Nanobody design against an Atribacterota zinc-ribbon domain-containing protein

Target sequence: MVLEGEVLKNYWNIFRLKMHLRSLIGEKDQGFLSLGKKAFQLIHDKELEREDLKENVQEILSIEDEIDQVREALHREMGQPPRKQCQSCGKYIDTYARYCPHCGNIQERSKSE

Starting nanobody, numbered sequentially along the chain: QVQLQESGGGLVQAGGSLRLSCAASGQSASRLYIGWFRQAPGKEREFVALITAGGRFAYYADSVQGRFTISRDNAETTVYLQMNSLKPEDTAVYYCAASRNLNGFDENGYDYWGQGTQVTVSS

Predicted structure:
């Protein structure tokens, strides 16, 4: 009855995306742990400089961007309505959001009306 | 604006290997999700592989899983497709494609396309 090949491909797409999402979340947790350990040691030793944590923070931000992308891809594979991207930071937000929950910036309405 | 240039196509015997390259240039080219599609004569273009913008994950069509490996060099914004254990059914024009978002595993999710490179696998 169901087209076996197409159904299996959809399940495999969802499975792969969920596996990668889980991996990304784990990497983010490890990134924060590494950041915290490094910051703690540098502050304890009174050696913290402005640039010491910059790479750790940038890596975490990169992971968060990928998490956002994988979550929207999962959203689409599960047949849910598409979301829009924040006009300022690019993260996916509810289609009707007036403010971005990630960066706080206001979302302008379409000029079609 | 983004431009994609494929290279590395050619003729190879079954069981052989070939490496395709996709050089991306233009605005924010290092932040692109880049994939490979292929089209055999008389068939629709089909998904082959995709690598994420950061290079953390790759996705493959079932027909190439375990034989093809996609990778990227973000310093030069180049993506590679290593094709091993090639079969005659892999014969197609291979296209590099890109999107700023992870839009899925079919051609409708990609905004930028290369011109294609021919891969021919003989028996």
């Amino acid at each position: 009855m169901v087209l076996e090949g197409e159904v299996l491909k959809n399940y495999w797409n969802i499975f792969r995306l969920k596996m990668h999402l889980r991996s990304l979340i784990g990497e983010k947790d490890q990134g924060f742990l590494s950041l915290g350990k490094k910051a703690f040691q540098l502050i304890h030793d009174k050696e913290l400089e402005r640039e010491d944590l910059k790479e750790n923070v940038q890596e975490i931000l990169s992971i968060e961007d990928e998490i956002d992308q994988v979550r929207e891809a999962l959203h689409r594979e599960m047949g849910q309505p598409p979301r829009k991207q924040c006009q300022s930071c690019g993260k996916y937000i509810d289609t009707y959001a007036r403010y971005c929950p990630h960066c706080g910036n206001i979302q302008e309405r379409s000029k079609s009306e | 604006q983004v431009q994609l240039q494929e290279s590395g196509g050619g003729l190879v015997q079954a069981g052989g290997s070939l490496r395709l390259s996709c050089a991306a240039s233009g605005q924010s080219a290092s932040r692109l999700y880049i994939g490979w599609f292929r089209q055999a004569p008389g068939k629709e273009r089909e998904f082959v592989a995709l690598i994420t913008a950061g290079g953390r994950f790759a996705y493959y069509a079932d027909s190439v899983q375990g034989r093809f490996t996609i990778s990227r060099d973000n310093a030069e914004t180049t993506v590679y497709l290593q094709m091993n254990s090639l079969k005659p059914e892999d014969t197609a024009v291979y296209y590099c494609a890109a999107s700023r978002n992870l839009n899925g595993f079919d051609e409708n999710g990609y905004d930028y396309w290369g011109q294609g490179t021919q891969v021919t696998v003989s028996s």

All structures and binding outcomes here are predictions from modelled interfaces, not measurements.

The first step made the binder swaps Phe57Leu + Asn101Gly. Phe57 in CDR2 had rested on target His20, Ser23 and Leu24, while Asn101 in CDR3 hydrogen-bonded to target Gln69 and Gln85. The variant's predicted engagement faded sharply. No reliable pose emerged, and losing either the ring or the amide could have been responsible. The starting design remained the template, the best design so far.

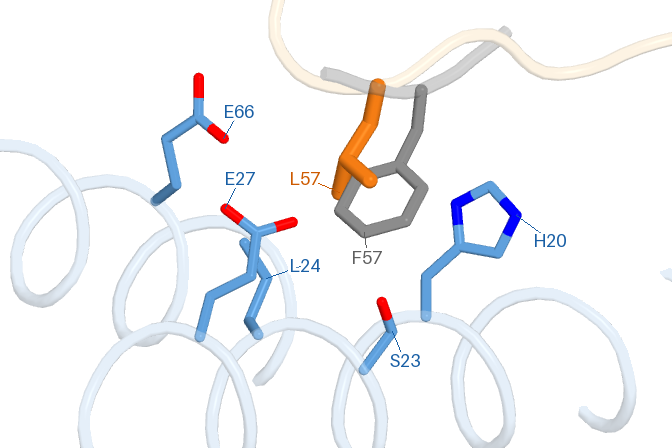
Phe57Leu near target His20, Ser23 and Leu24, with the old side chain gray, the new one orange and target residues blue. Each close-up shows one of several predicted models, with close polar atoms joined by dashes; the text counts only contacts that most of the models share.

Next the binder was altered by Phe57Leu + Tyr59Gln. Beside Phe57, Tyr59 had lain against target Arg16, Leu17 and His20, also hydrogen-bonding to the histidine. The modelled grip loosened. The pose was uncertain, perhaps because this helical surface needed at least one of the two rings.

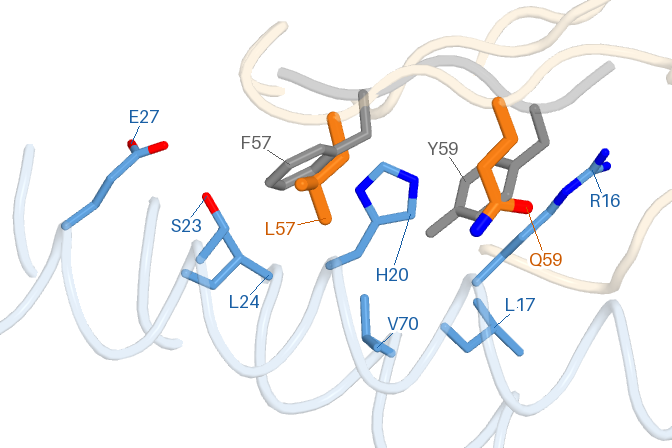
Phe57Leu + Tyr59Gln near target Arg16, Leu17, His20 and Leu24.

Ser99Asp + Asn103Tyr changed two CDR3 residues: Ser99 had no lasting target contact, and Asn103 only grazed target Arg76 and Tyr92. The pair was predicted to reduce affinity greatly. No trustworthy pose resulted, and the sparse original contacts did not explain why.

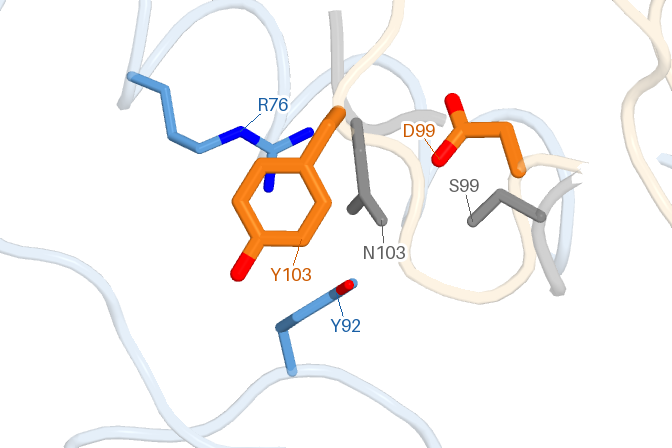
Ser99Asp + Asn103Tyr laid onto the earlier pose, near target Arg76 and Tyr92.

Gly54Ser replaced a CDR2 glycine whose backbone hydrogen-bonded to target Glu66. Predicted engagement remained steady. Serine also bonded to Glu66, apparently an even exchange, and the template kept glycine.

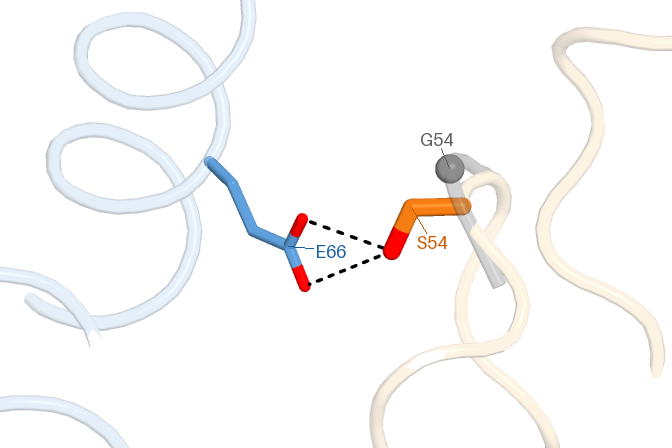
Gly54Ser beside target Glu66.

The binder then received Leu102Phe. This CDR3 leucine had nestled against target Gln69, Val70 and Ala73, with its backbone hydrogen-bonded to Gln69 and Arg76. The computed grip loosened drastically. The variant could not be placed with confidence, suggesting that the site depended on leucine's particular shape.

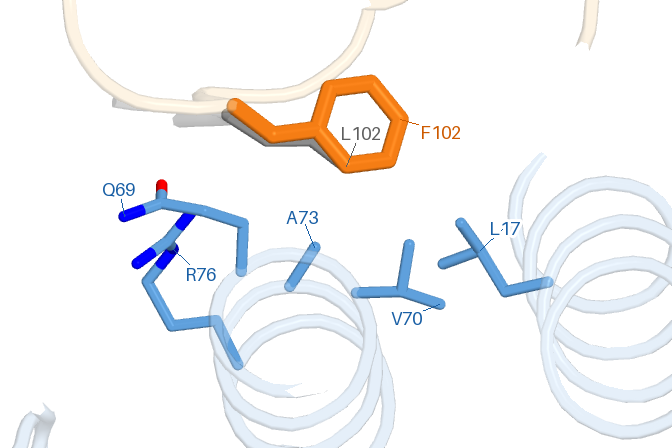
Leu102Phe among target Leu17, Gln69, Val70, Ala73 and Arg76.

Gly104Leu, at a CDR3 position that had just brushed target Arg76, was predicted to enhance affinity. The leucine settled on target Leu17, and covering that hydrophobic side chain probably outweighed the contacts lost by binder Gly54, Phe57 and Phe105. This variant became the template.

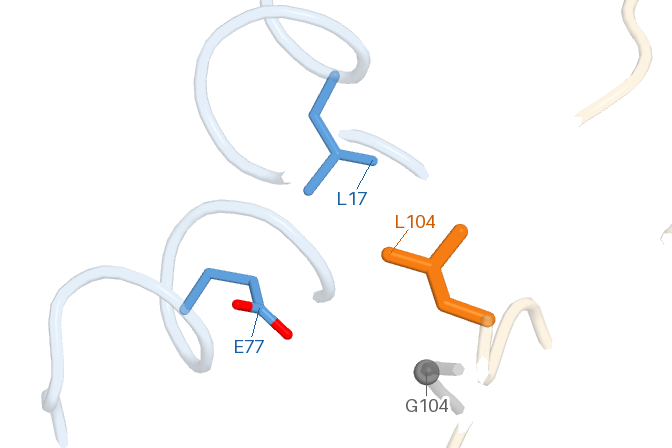
Gly104Leu near target Leu17 and Glu77.

In the Phe57Tyr + Asn101Arg step, Phe57 had been resting on target His20, and Asn101 still bonded to target Gln69 and Gln85. The variant's predicted engagement faded. Tyrosine kept the His20 contact, but arginine gave up the hydrogen bonds and brought its positive charge close to target Arg76. That made arginine the likelier cause, though it was not tested alone.

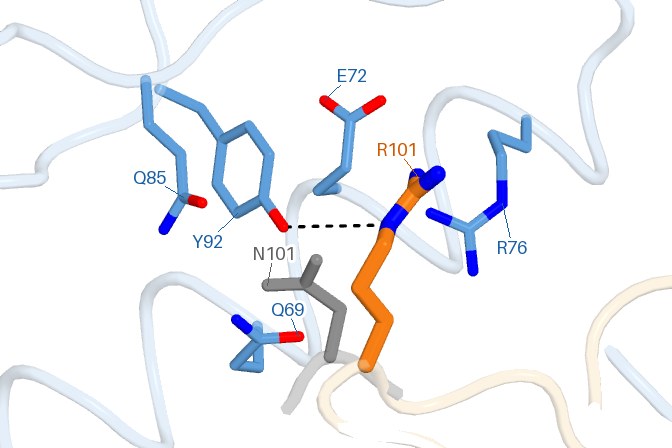
Asn101Arg near target Gln69, Arg76, Gln85 and Tyr92.

The binder's CDR3 was next altered by Asn103Leu + Phe105Tyr. Asn103 had skimmed target Arg76, and Phe105 had leaned on target Asn13. The modelled grip tightened. Leu103 found no stable partner, while Tyr105 lay against target Glu77 and hydrogen-bonded to it. Binder Phe57 also regained target Leu24. Neither swap could be credited separately, and both entered the template.

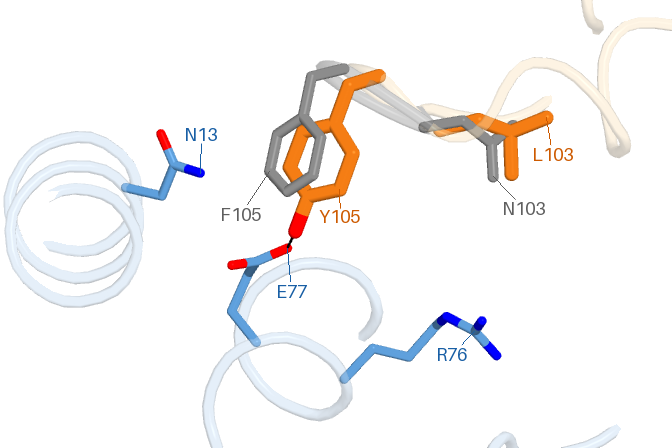
Asn103Leu + Phe105Tyr near target Asn13, Arg76 and Glu77.

Thr52Tyr + Ala53Tyr, at two CDR2 positions in only slight contact with target Glu66, was predicted to reduce affinity. Yet Tyr52 reached target His20, Glu66 and Val70, and Tyr53 met Glu66 and the backbone of target Ser62. These added contacts did not explain the result, although two large rings may have strained the loop.

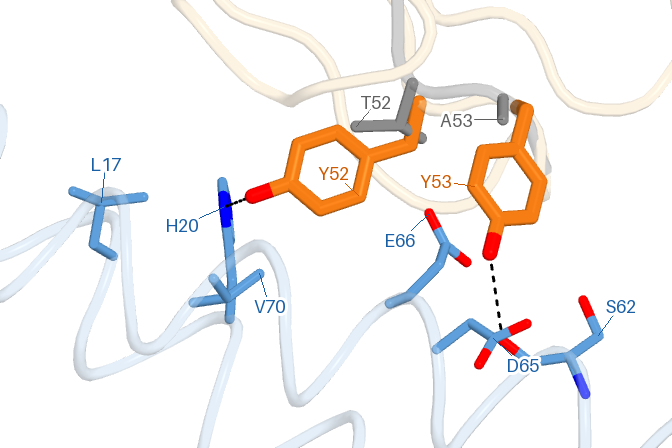
Thr52Tyr + Ala53Tyr near target His20, Ser62, Glu66 and Val70.

Tyr33Pro removed a CDR1 ring that had lain on target Gln69. Predicted engagement faded steeply, and no dependable pose was found. Besides losing the ring's contact, proline may have distorted the backbone, since it restricts rotation and lacks an amide hydrogen.

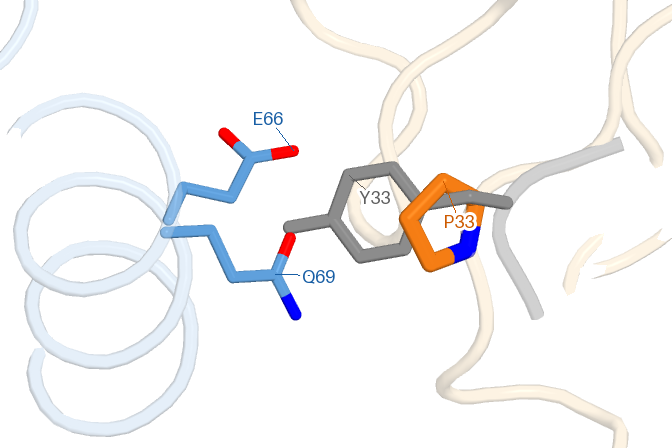
Tyr33Pro near target Glu66 and Gln69.

The binder was altered by Gly54Arg, where the glycine by now scarcely reached target Glu66. The computed grip tightened. Arginine formed salt bridges with target Glu27, Glu59 and Glu66 and lay along target Ser62 and Ile63. Binder Arg56 gave up its bridges to Glu59 and Glu66, so position 54 seemed the better place from which to reach this acidic cluster. The swap joined the template.

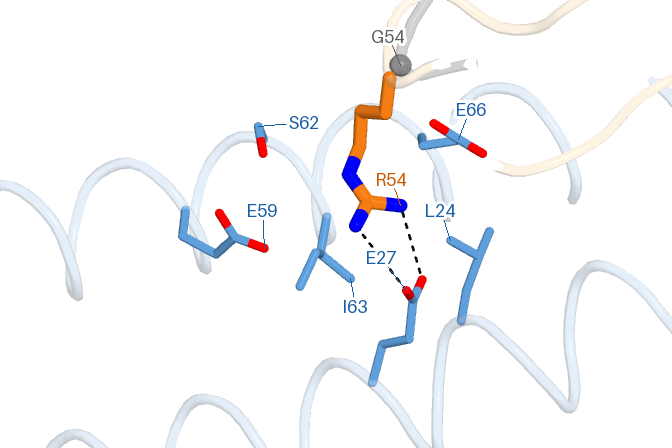
Gly54Arg among target Glu27, Glu59, Ser62, Ile63 and Glu66.

Tyr105Gln, replacing the ring that bonded to target Glu77, was predicted to preserve affinity. Glutamine hydrogen-bonded to target Asn13 instead, and binder framework residue Asp62 lost its salt bridge to target Arg16. The Glu77 bond therefore looked dispensable, though the template kept tyrosine.

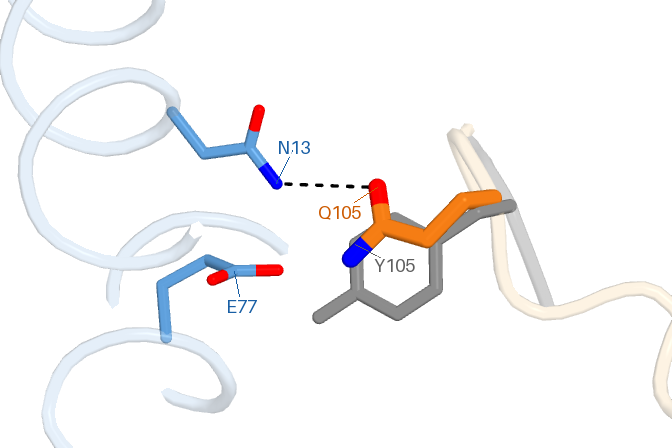
Tyr105Gln near target Asn13 and Glu77.

Arg54Tyr exchanged the arginine bridging target Glu27, Glu59 and Glu66 for a neutral ring. The variant's predicted engagement faded. Tyrosine touched target Ser62 and Glu66 and hydrogen-bonded to target Asp65, while binder Arg56 recovered its bridge to Glu59. The acidic patch apparently favored positive charge over bulk alone.

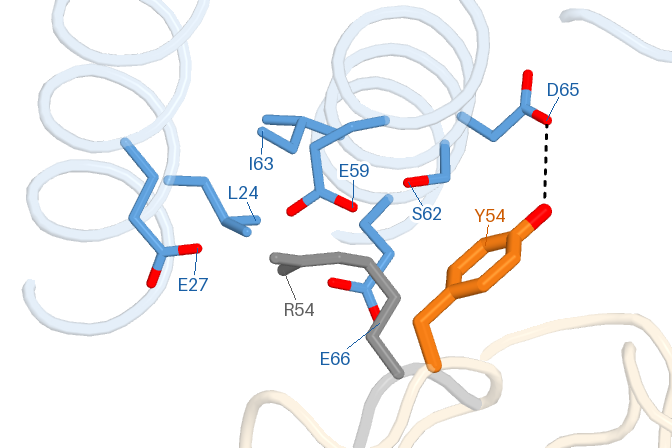
Arg54Tyr near target Glu27, Glu59, Ser62, Asp65 and Glu66.

The binder then took Tyr59Ile + Arg100Asn. Tyr59 had covered target Arg16, Leu17 and His20, whereas Arg100 in CDR3 only grazed target Gln69. The modelled grip loosened severely, leaving no credible pose. Isoleucine could supply neither the flat ring nor the hydrogen bond to His20, a plausible cause that this pair could not isolate.

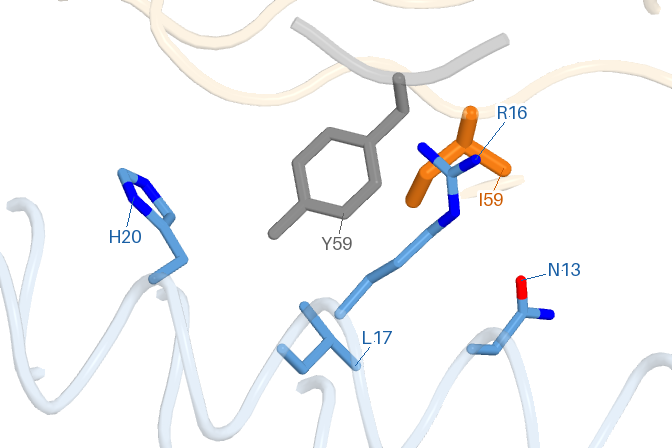
Tyr59Ile near target Asn13, Arg16, Leu17 and His20.

Arg100Tyr, at that same marginal contact with target Gln69, was predicted to preserve affinity. Tyrosine was just as peripheral, and on target Arg16 a backbone hydrogen bond from binder Ala58 appeared as the bridge from binder Asp62 vanished. The template kept Arg100, but its apparent dispensability added to the suspicion on Tyr59Ile.

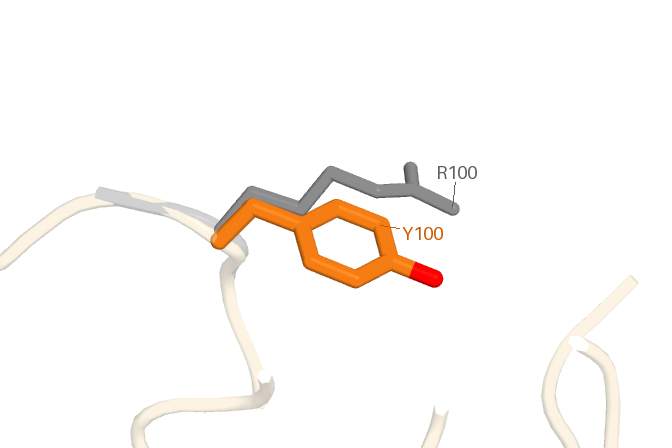
Arg100Tyr, with no target residue close enough to be drawn.

Phe57Val + Tyr59His changed both CDR2 rings, which together covered target Arg16, Leu17, His20 and Ser23. Predicted engagement faded sharply, and the binding position was unresolved. The smaller side chains probably covered this helix poorly, though their separate effects were unknown.

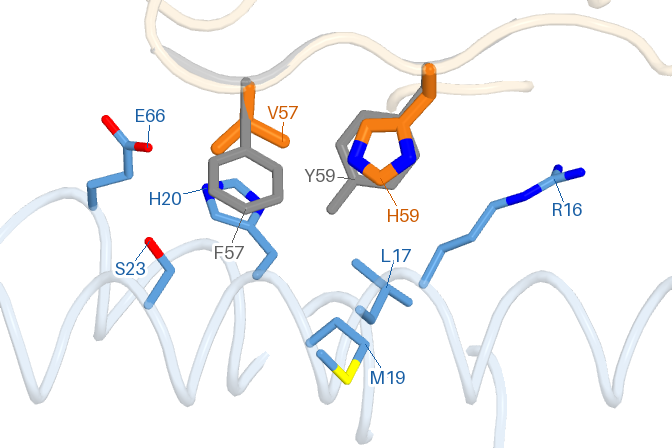
Phe57Val + Tyr59His laid onto the earlier pose, near target Arg16, Leu17, His20 and Ser23.

The binder was altered by Tyr105Ser, removing the ring and its hydrogen bond to target Glu77. The computed grip stayed about as it was. Serine made no persistent contact, and binder Asp62 again lost target Arg16. The side chain at 105 seemed to contribute little, and the template was unchanged.

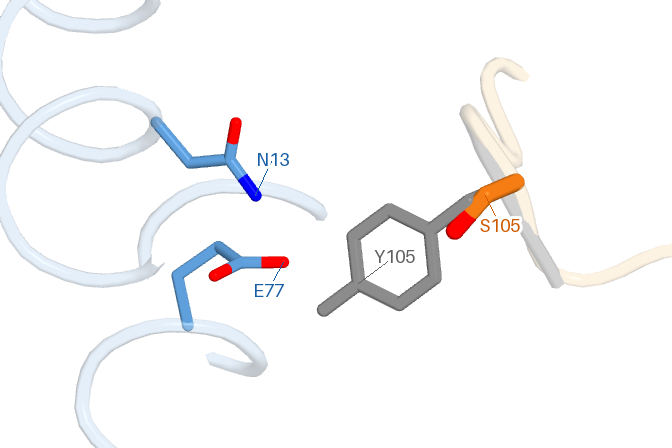
Tyr105Ser near target Asn13 and Glu77.

Leu102Pro replaced the leucine seated on target Gln69, Val70 and Ala73, whose backbone bonded to Gln69 and Arg76. It was predicted to reduce affinity greatly. Proline touched target Leu17, Val70 and Ala73, but both backbone bonds were gone and the binder shifted, moving its Tyr33 from target Gln69 to His20 and Glu66. As with phenylalanine, hydrophobic character seemed insufficient without leucine's fit and backbone geometry.

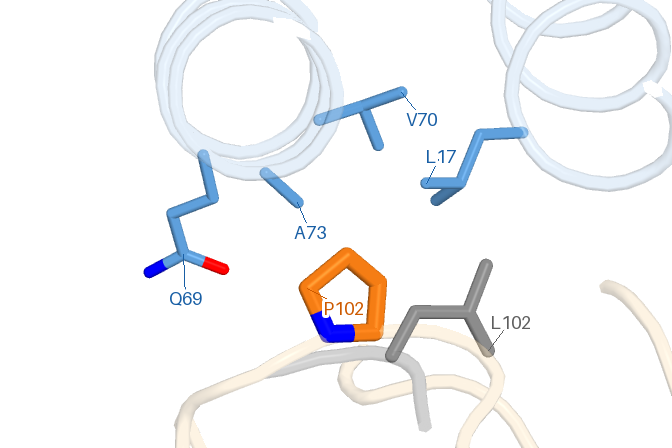
Leu102Pro near target Leu17, Gln69, Val70 and Ala73, with the old binder laid onto the new pose.

The best design overall carried Gly54Arg + Asn103Leu + Gly104Leu + Phe105Tyr. It had a confidently modelled interface and was predicted to bind far better than the starting nanobody.

Final sequence: QVQLQESGGGLVQAGGSLRLSCAASGQSASRLYIGWFRQAPGKEREFVALITARGRFAYYADSVQGRFTISRDNAETTVYLQMNSLKPEDTAVYYCAASRNLLLYDENGYDYWGQGTQVTVSS

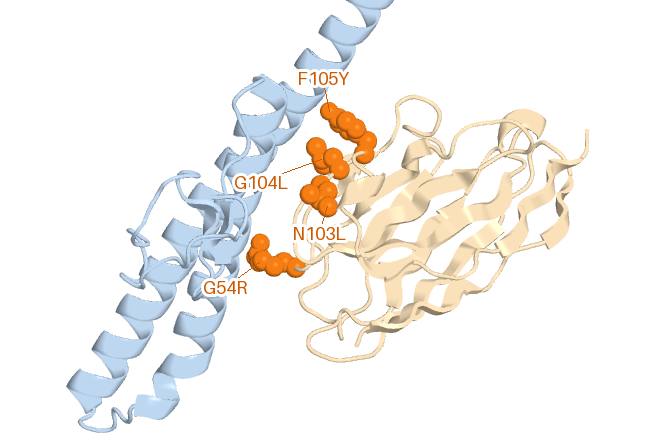
The final complex, with the target pale blue, the binder pale orange and the changed side chains as orange spheres.

Against this largely helical site, the predictions favored a binder with arginine at 54 facing target Glu27, Glu59 and Glu66, supported by Arg56. They favored leucine at 102 against target Gln69, Val70 and Ala73, and leucine at 104 over target Leu17. The binder's Tyr33 on target Gln69, its Phe57 and Tyr59 rings around target His20, and its Asn101 amide bonding to target Gln69, Gln85 and Tyr92 also looked worth keeping, although the last three were changed only in pairs. Binder positions 100 and 105 tolerated quite different side chains.

The predictions disfavored proline at binder positions 33 or 102, phenylalanine at 102 and tyrosine in place of Arg54. Paired swaps also argued against shrinking the rings at 57 and 59, putting tyrosines at both 52 and 53, combining Asp99 with Tyr103, and bringing a positive charge at 101 close to target Arg76.